How Mutations in a Small Helical Binder Change Its Predicted Grip on a DUF222 Protein

The target is a DUF222 domain-containing protein from Pseudonocardia, and the binder is a 63-residue minibinder.

Target sequence: MPTGRLAPAQRLLTEALDTLDHAAGPAAGDTEMLSVLTVCEGAARRLDLIAVHTVAALQRRGVFADRGYRNPIGAVADLLGCEWADARRRVLGAQQVCQRVGLDGTVLPPRLPATAAAFEDGRIGLRHVEVIGKVLGTD

Starting binder, the first baseline: MSEDNYEKIKKEIEELGKELPVKVSMEEMERLLKAMEFIFGINPDPFSEETIENIIKEILKKL

This is the structural model for those sequences.
């Protein structure tokens, strides 16, 4: 399976998560526990960012179509074993906050550049991106 | 229930609305306020005023 980069990343991620889990153990004080909760939220937002970028790249490469999917939401749901709503959030999020390619091959900014910047910085999460898209009527 | 956060967001939307050439219907304003309260009212201290303003402007321009 993984390339030279993925296997080391998986090991580092596992070690970091184990350390974080240990820091939240029975001996931790309240301030430390609150800090762990905050760190967990930041990590989750960063993982969602990576996932959204990956979905955008897979869609651009035609990987979902190559695997027989006409609808990328269905592809993501099947591949990840997640509910339609969770897959939809990732696919539509990718469409809102990732760089795009125009008809002439030009790299274009995200459809929602201010939202994308905040999402990139971890200042908002993917659920917040979804809510913004919903206000705008951009299913 | 942070009344300060709600009023801060409402005030920002009203000020930014003056800069835009467009009318926002009562229903659109209500949807926007509810969305902003969810997004910014939960944890406003990590957000800079610039981040909040830029997102509100982005939404208002595209409504």
């Amino acid at each position: 399976m993984p390339t030279g980069r993925l296997a080391p990343a998986q090991r580092l991620l596992t070690e970091a998560l184990d350390t974080l889990d240990h820091a939240a153990g029975p001996a931790a004080g309240d301030t430390e526990m609150l800090s762990v909760l905050t760190v967990c939220e930041g990590a989750a937002r960063r993982l969602d960012l990576i996932a959204v970028h990956t979905v955008a790249a897979l869609q651009r490469r035609g990987v979902f179509a190559d695997r027989g999917y006409r609808n990328p939401i269905g592809a993501v749901a099947d591949l990840l074993g997640c509910e339609w709503a969770d897959a939809r959030r990732r696919v539509l999020g990718a469409q809102q906050v990732c760089q795009r390619v125009g008809l002439d091959g030009t790299v274009l900014p995200p459809r929602l550049p201010a939202t994308a910047a905040a999402f990139e910085d971890g200042r908002i999460g993917l659920r917040h991106v979804e809510v913004i898209g919903k206000v705008l009527g951009t299913d | 229930m942070s009344e300060d956060n709600y009023e801060k967001i409402k005030k920002e939307i009203e000020e930014l609305g003056k800069e835009l050439p467009v009318k926002v219907s009562m229903e659109e304003m209500e949807r926007l306020l509810k969305a902003m309260e969810f997004i910014f009212g939960i944890n406003p201290d990590p957000f800079s005023e610039e981040t909040i303003e830029n997102i509100i402007k982005e939404i208002l321009k595209k409504l």

Structures and outcomes alike are computed here, not measured: each mutation's effect is judged from a predicted complex and how its binding interface scores.

The first mutant carries A35V, F47W, I59E and K62V. It is predicted to grip the target less firmly than the baseline, which stays in place. In the baseline, I59 on helix 3 rests against the target's I132 and L136, while the K62 side chain hydrogen-bonds to the backbone of R111 and lies along L112 and L136. F47 meets I124, and A35 makes only light contact. The mutant's pose is too uncertain to show what replaces these contacts. I59E probably hurts, since it puts a charge where a greasy side chain met greasy neighbors, but four mutations arrive together and none can be blamed alone.

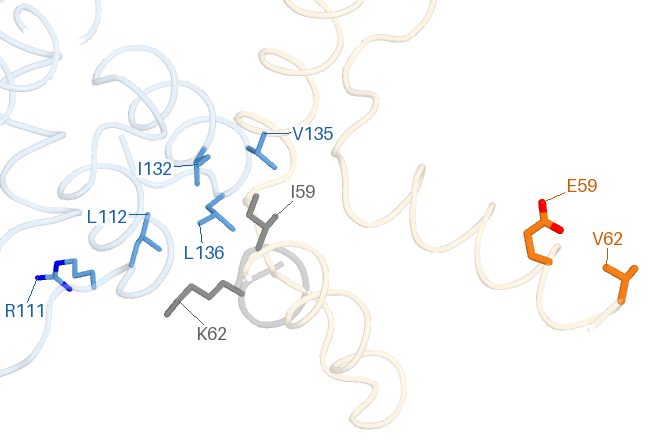
I59E and K62V, with the mutant laid onto the earlier design's pose, near target residues L112, I132 and L136; old side chains are gray, new ones orange and target residues blue. These views use one predicted model apiece and draw its polar contacts as dashes; some don't hold up in repeat predictions, and the text doesn't count them.

Next come F38Y, I39Q, I55L and E58Y. Introduced into the baseline together, they produce a predicted loss in binding, and the baseline is kept. This set strikes the center of the interface. On helix 2, F38 lies against R127, H128 and V131, and I39 against H128 and I132. On helix 3, I55 touches A114, and the E58 side chain hydrogen-bonds to the backbone of A114 and T115 and to the side chain of T115. Tyrosine lacks glutamate's charge and has a different shape, so E58Y likely disturbs that bonding. The model doesn't settle on a placement for the mutant, so the share of each mutation stays open.

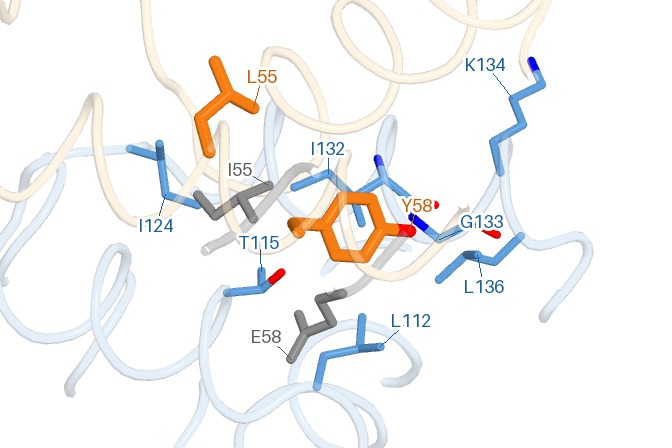
E58Y and I55L, with the mutant laid onto the earlier design's pose, near target residues L112, T115 and I132.

N5V is a single mutation on helix 1. It may render the binder less potent than the baseline, by prediction, so N5 stays. N5 has no lasting contact with the target, and the contacts therefore can't explain the result. The swap trades a polar side chain for a greasy one, and the mutant's predicted pose is not reliable enough to say more.

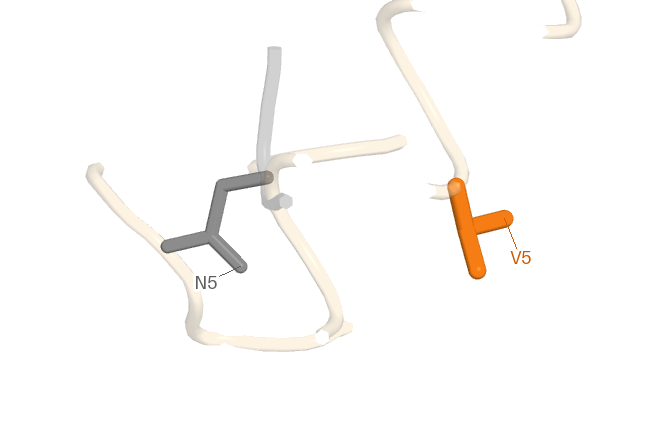
N5V, with the mutant laid onto the earlier design's pose; no target residue is close enough to be drawn.

The following mutant combines R31Q, I55L, E58M and L63S. Its predicted grip is weaker than the baseline's, and it is set aside. R31 on helix 2 starts with a side-chain hydrogen bond to the backbone of V135, and L63 at the tail brushes V135 and L136. E58M removes a charged side chain that hydrogen-bonds at A114 and T115, and methionine is a poor substitute for that role. That is a likely contributor, not a proven one, because the new pose is unclear and three other residues change too.

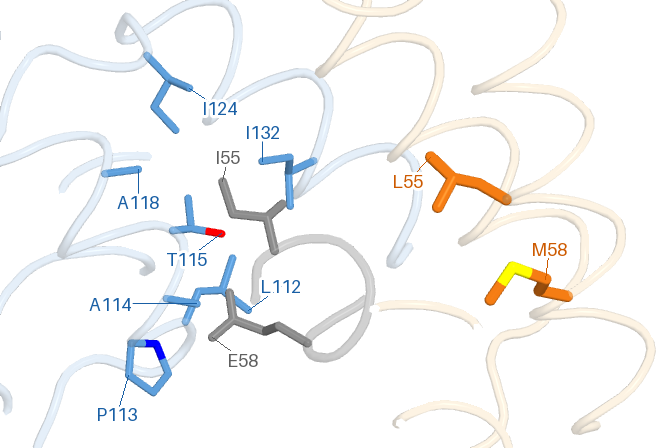
E58M and I55L, with the mutant laid onto the earlier design's pose, near target residues L112, A114, T115 and I124.

R31T and I39T are both on helix 2. Added to the baseline, the pair produces a predicted loss in binding, and neither mutation is carried forward. I39 sits against H128 and I132, and R31 reaches the backbone of V135. Threonine is smaller and more polar than isoleucine, so it probably fills the space beside I132 less well. R31T also puts the arginine's hydrogen bond at risk, and without a trustworthy pose the two effects can't be separated.

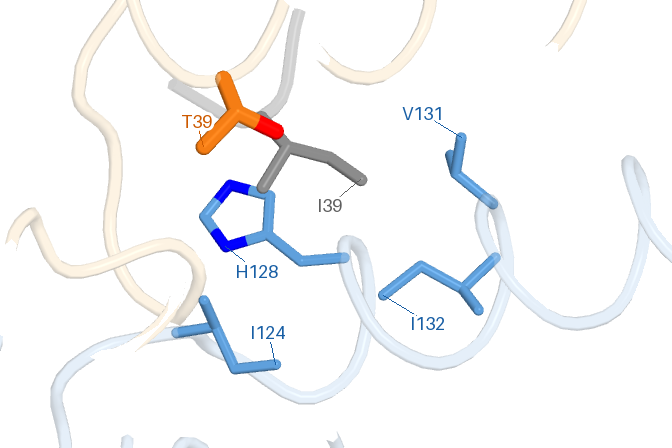
I39T, with the mutant laid onto the earlier design's pose, near target residues I124, H128, V131 and I132.

P46M, F47L, E58Q and I59T all fall on helix 3. Together they may render the binder less potent than the baseline, according to the prediction, and the baseline holds. P46 only grazes R123, and F47 meets I124. The larger contacts belong to E58, with its hydrogen bonds at A114 and T115, and to I59, against I132 and L136. Glutamine can still hydrogen-bond but has no charge, while threonine offers less greasy surface than isoleucine. Either change could matter, but the mutant's uncertain placement doesn't say which does.

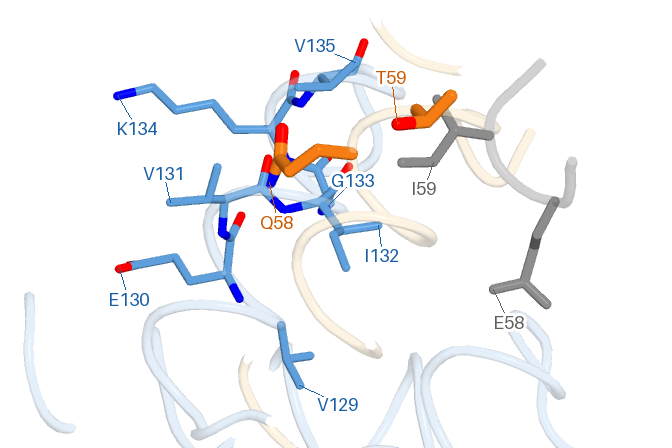
E58Q and I59T, with the mutant laid onto the earlier design's pose, near target residues I132, G133 and V135.

Another set of four is F38N, I39V, N54Y and E58K. This mutant is predicted to hold the target less firmly than the baseline, so it goes no further. F38N replaces a large aromatic ring, which lies against R127, H128 and V131, with a small polar side chain. E58K reverses the charge at the residue bonded to A114 and T115. I39V is a milder change, and N54 makes only slight contact with A114. The charge reversal and the lost ring are the likeliest problems, though the model gives no dependable new contacts to test that.

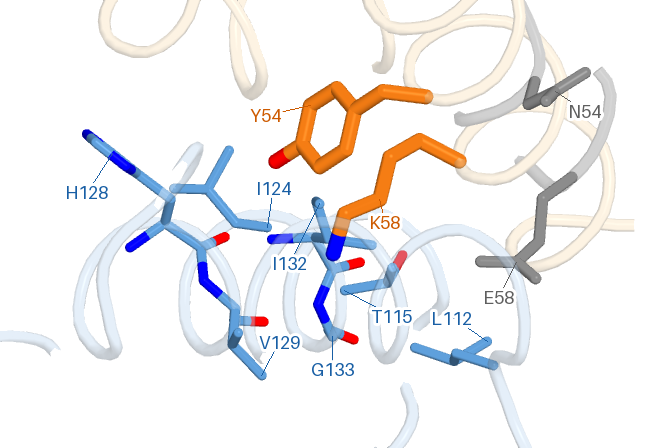
E58K and N54Y, with the mutant laid onto the earlier design's pose, near target residues L112, T115, I124 and I132.

I59N tests one position by itself. Introduced into the baseline, it produces a predicted loss in binding, and I59 remains. Here the loss belongs to this mutation alone. I59 rests on I132 and L136, both greasy, and asparagine is polar and smaller, so it is probably a poor partner for them. That also fits the losses seen with I59E and I59T, although those came with other changes. The mutant's own pose stays unresolved.

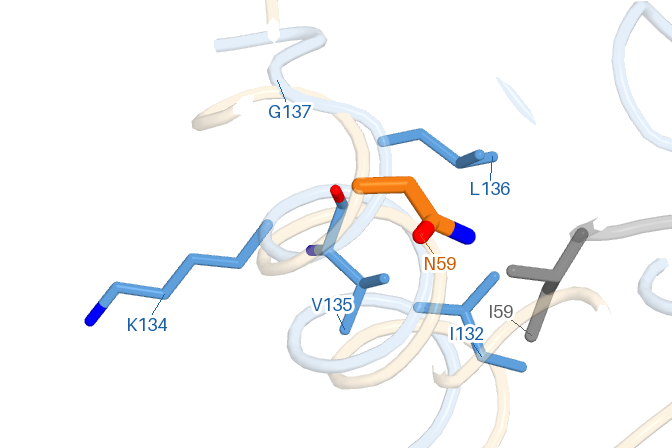
I59N, with the mutant laid onto the earlier design's pose, near target residues I132, V135 and L136.

The next mutant has V24L, L32I, T51V and K62N. It may render the binder more potent than the baseline, by prediction, and it becomes the new baseline. V24 stays clear of the target as leucine. I32 gains a light touch on V135, and V51 keeps the contact with R123 that T51 had. N62 gives up the lysine's hydrogen bond to the R111 backbone and its contact with L112, keeping only L136. The contacts, fewer at position 62, don't explain the gain, and no single mutation can claim it.

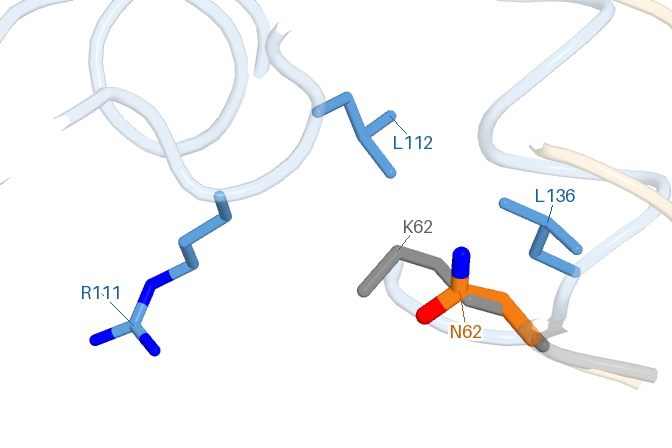
K62N near target residues R111, L112 and L136.

P21G, in a loop, and R31S, on helix 2, come next. The resulting binder is predicted to grip the target more firmly than the baseline, and both mutations are carried forward. In this baseline R31 no longer shows its hydrogen bond and only brushes V135. S31 does the same with a much shorter side chain, and position 21 is away from the target before and after. The contacts hardly change, so the source of the gain is unclear.

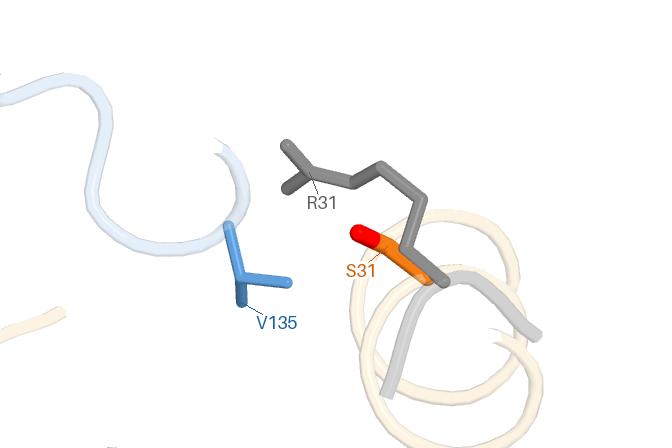
R31S near target residue V135.

S48M is a single mutation on helix 3. Introduced into the baseline, it produces a predicted gain in binding and is kept. S48 has no steady contact with the target, whereas M48 lies against R123, and the binder's F40 now also meets I124. Methionine is long and flexible, so it can probably cover the arginine's side chain in a way that short serine cannot.

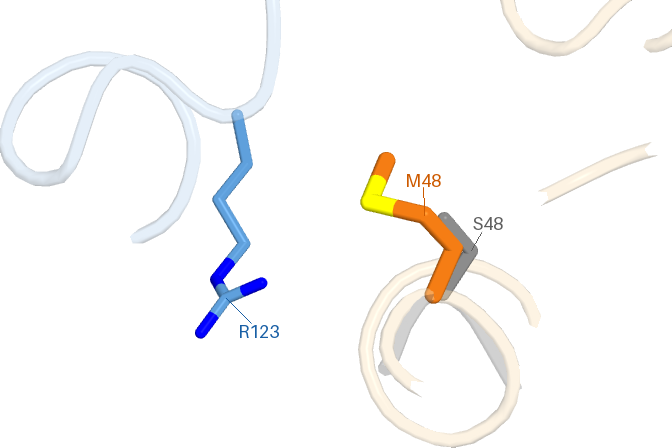
S48M near target residue R123.

D4E and N43D follow, on helix 1 and in a loop. They may render the binder about as potent as the baseline, by prediction, so the baseline stays as it is. Neither position has a steady contact with the target in either version. D4E also keeps the same charge, so a flat result is unsurprising.

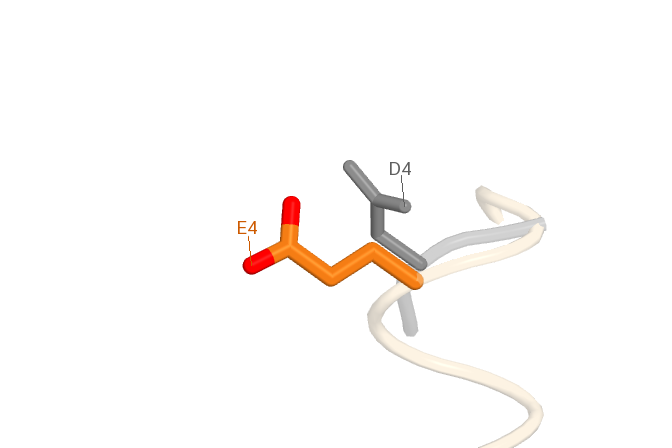
D4E; no target residue is close enough to be drawn.

F38L and E58L change two central residues at once. The mutant is predicted to grip the target far less firmly than the baseline, and it is rejected. F38 lies against R127, H128 and V131, while E58 bonds at A114 and T115. Leucine keeps some greasy surface at 38 but loses the ring, and at 58 it can't form side-chain hydrogen bonds at all. The second change looks the more serious, yet the two come together and the new pose is not dependable.

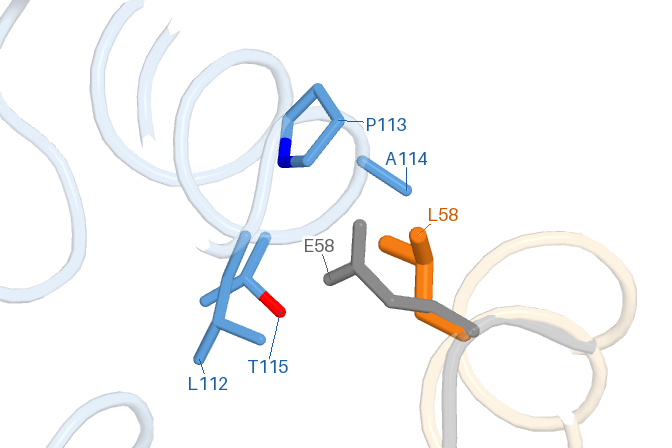
E58L, with the mutant laid onto the earlier design's pose, near target residues L112, P113, A114 and T115.

V51K stands alone on helix 3. Introduced into the baseline, it produces a predicted loss in binding, and V51 is retained. V51 lightly touches A118 and R123. K51 turns to D121 instead and forms a salt bridge with it, so a new attraction appears and the prediction still worsens. One possible reason is that lysine brings a second positive charge close to R123.

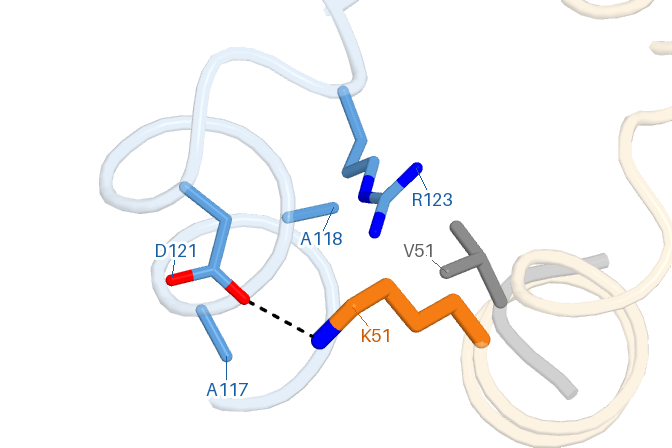
V51K near target residues A118, D121 and R123.

The next set is E15R, E27K, M29F and F47E. It may render the binder more potent than the baseline, by prediction, and it becomes the new baseline. Positions 15, 27 and 29 have no steady contact with the target before or after. F47 and E47 both touch R123 only lightly. A negative glutamate near a positive arginine is a sensible match and may help, but the gain can't be assigned to it with three other mutations present.

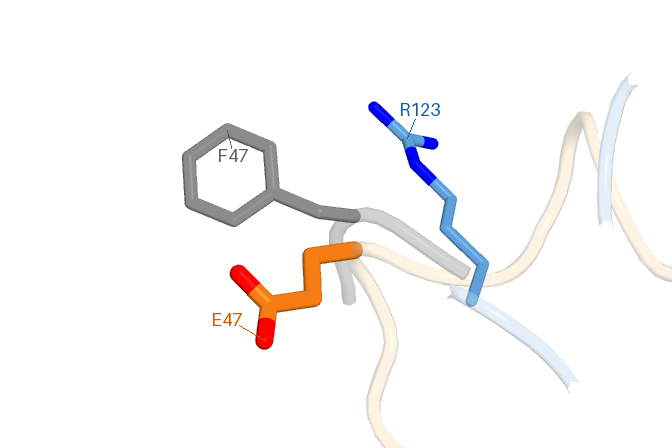
F47E near target residue R123.

F38M and E58I return to the two central positions. This mutant is predicted to grip the target far less firmly than the baseline, which stays. The binder shifts on the target. M38 contacts V131 and K134, and I58 contacts T115 and A118 in place of glutamate's hydrogen bonds. A35 and I55 gain contacts, but I39 loses I132, F40 loses I124 and M48 loses R123. Isoleucine can't replace the side-chain hydrogen bonds of E58, which probably contributes to the large drop.

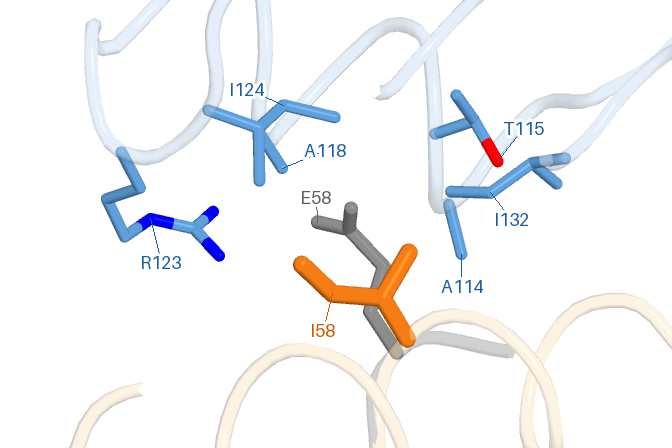
E58I, with the old binder laid onto the new pose, near target residues A114, T115 and A118.

A35V, V51T, I52A and N62K are tried together. Introduced into the baseline, they produce a large predicted loss in binding, and none is kept. On paper the interface looks richer: V35 rests on V131, I132 and V135, K62 regains the hydrogen bond to the R111 backbone, and E47 forms a salt bridge with R123. T51 holds R123 more loosely than V51 did. The listed contacts don't account for so large a drop.

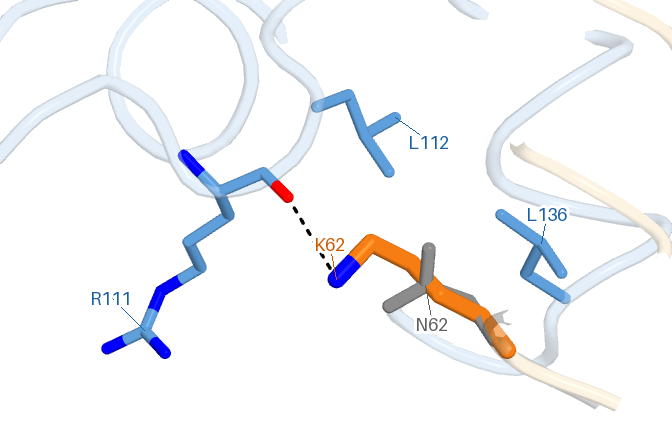
N62K near target residues R111, L112 and L136.

I32S and N62Y make up the next mutant. It may render the binder far less potent than the baseline, by prediction, and the baseline stands. S32 brushes V135 just as I32 did. Y62 spreads over L112, L136 and T138, and E47 gains a salt bridge with R123, but I59 loses its contact with I132. The bulky ring may gain its own contacts at the expense of a neighbor's, though I32S could also play a part.

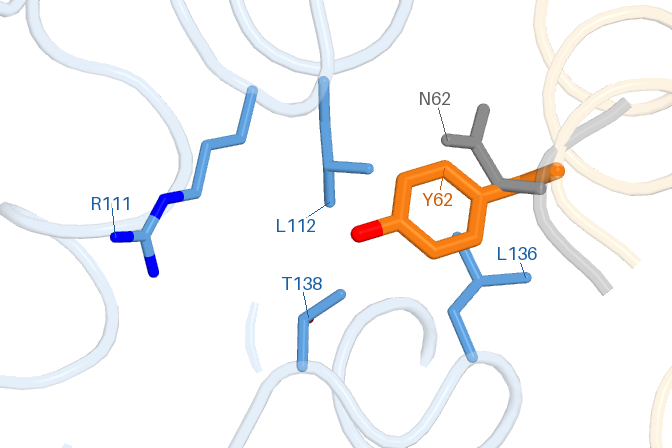
N62Y near target residues L112, L136 and T138.

The best design overall is therefore the baseline that took in F47E and its three companions. It is predicted to bind far better than the starting binder.

Final binder: MSEDNYEKIKKEIERLGKELGVKLSMKEFESILKAMEFIFGINPDPEMEEVIENIIKEILKNL

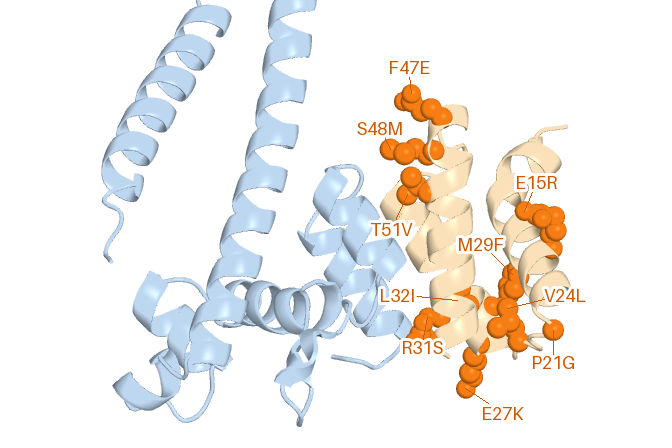
The whole final complex, with the target pale blue, the binder pale orange and the side chains that differ from the start shown as orange spheres.

The predictions favor a binder that sets two helices against this target, with a greasy core and one well-placed acid. At 59, they favor isoleucine against I132 and L136: the asparagine swap loses on its own, and the glutamate and threonine swaps lose in company. At 58, they favor glutamate, bonded at A114 and T115. Six replacements, whether greasy, aromatic, neutral or positive, all sit in losing mutants, though never alone. At 38, phenylalanine against H128 and V131 is favored on similar evidence, and at 39 isoleucine outlasts glutamine, threonine and valine, again only in mixed sets.

Around R123, the predictions favor methionine at 48, the clearest single gain. They also favor valine over lysine at 51, even though lysine finds a salt bridge. Glutamate at 47 belongs to a winning set, so it is promising but not proven. At 62, asparagine against L136 goes with a gain, while valine, lysine and tyrosine go with losses, always alongside other mutations.

What the predictions advise against is polar or charged side chains facing I132 and L136, and giving up the acid at 58. They also caution against counting contacts: some mutants gain a salt bridge or a hydrogen bond and are still predicted to bind worse.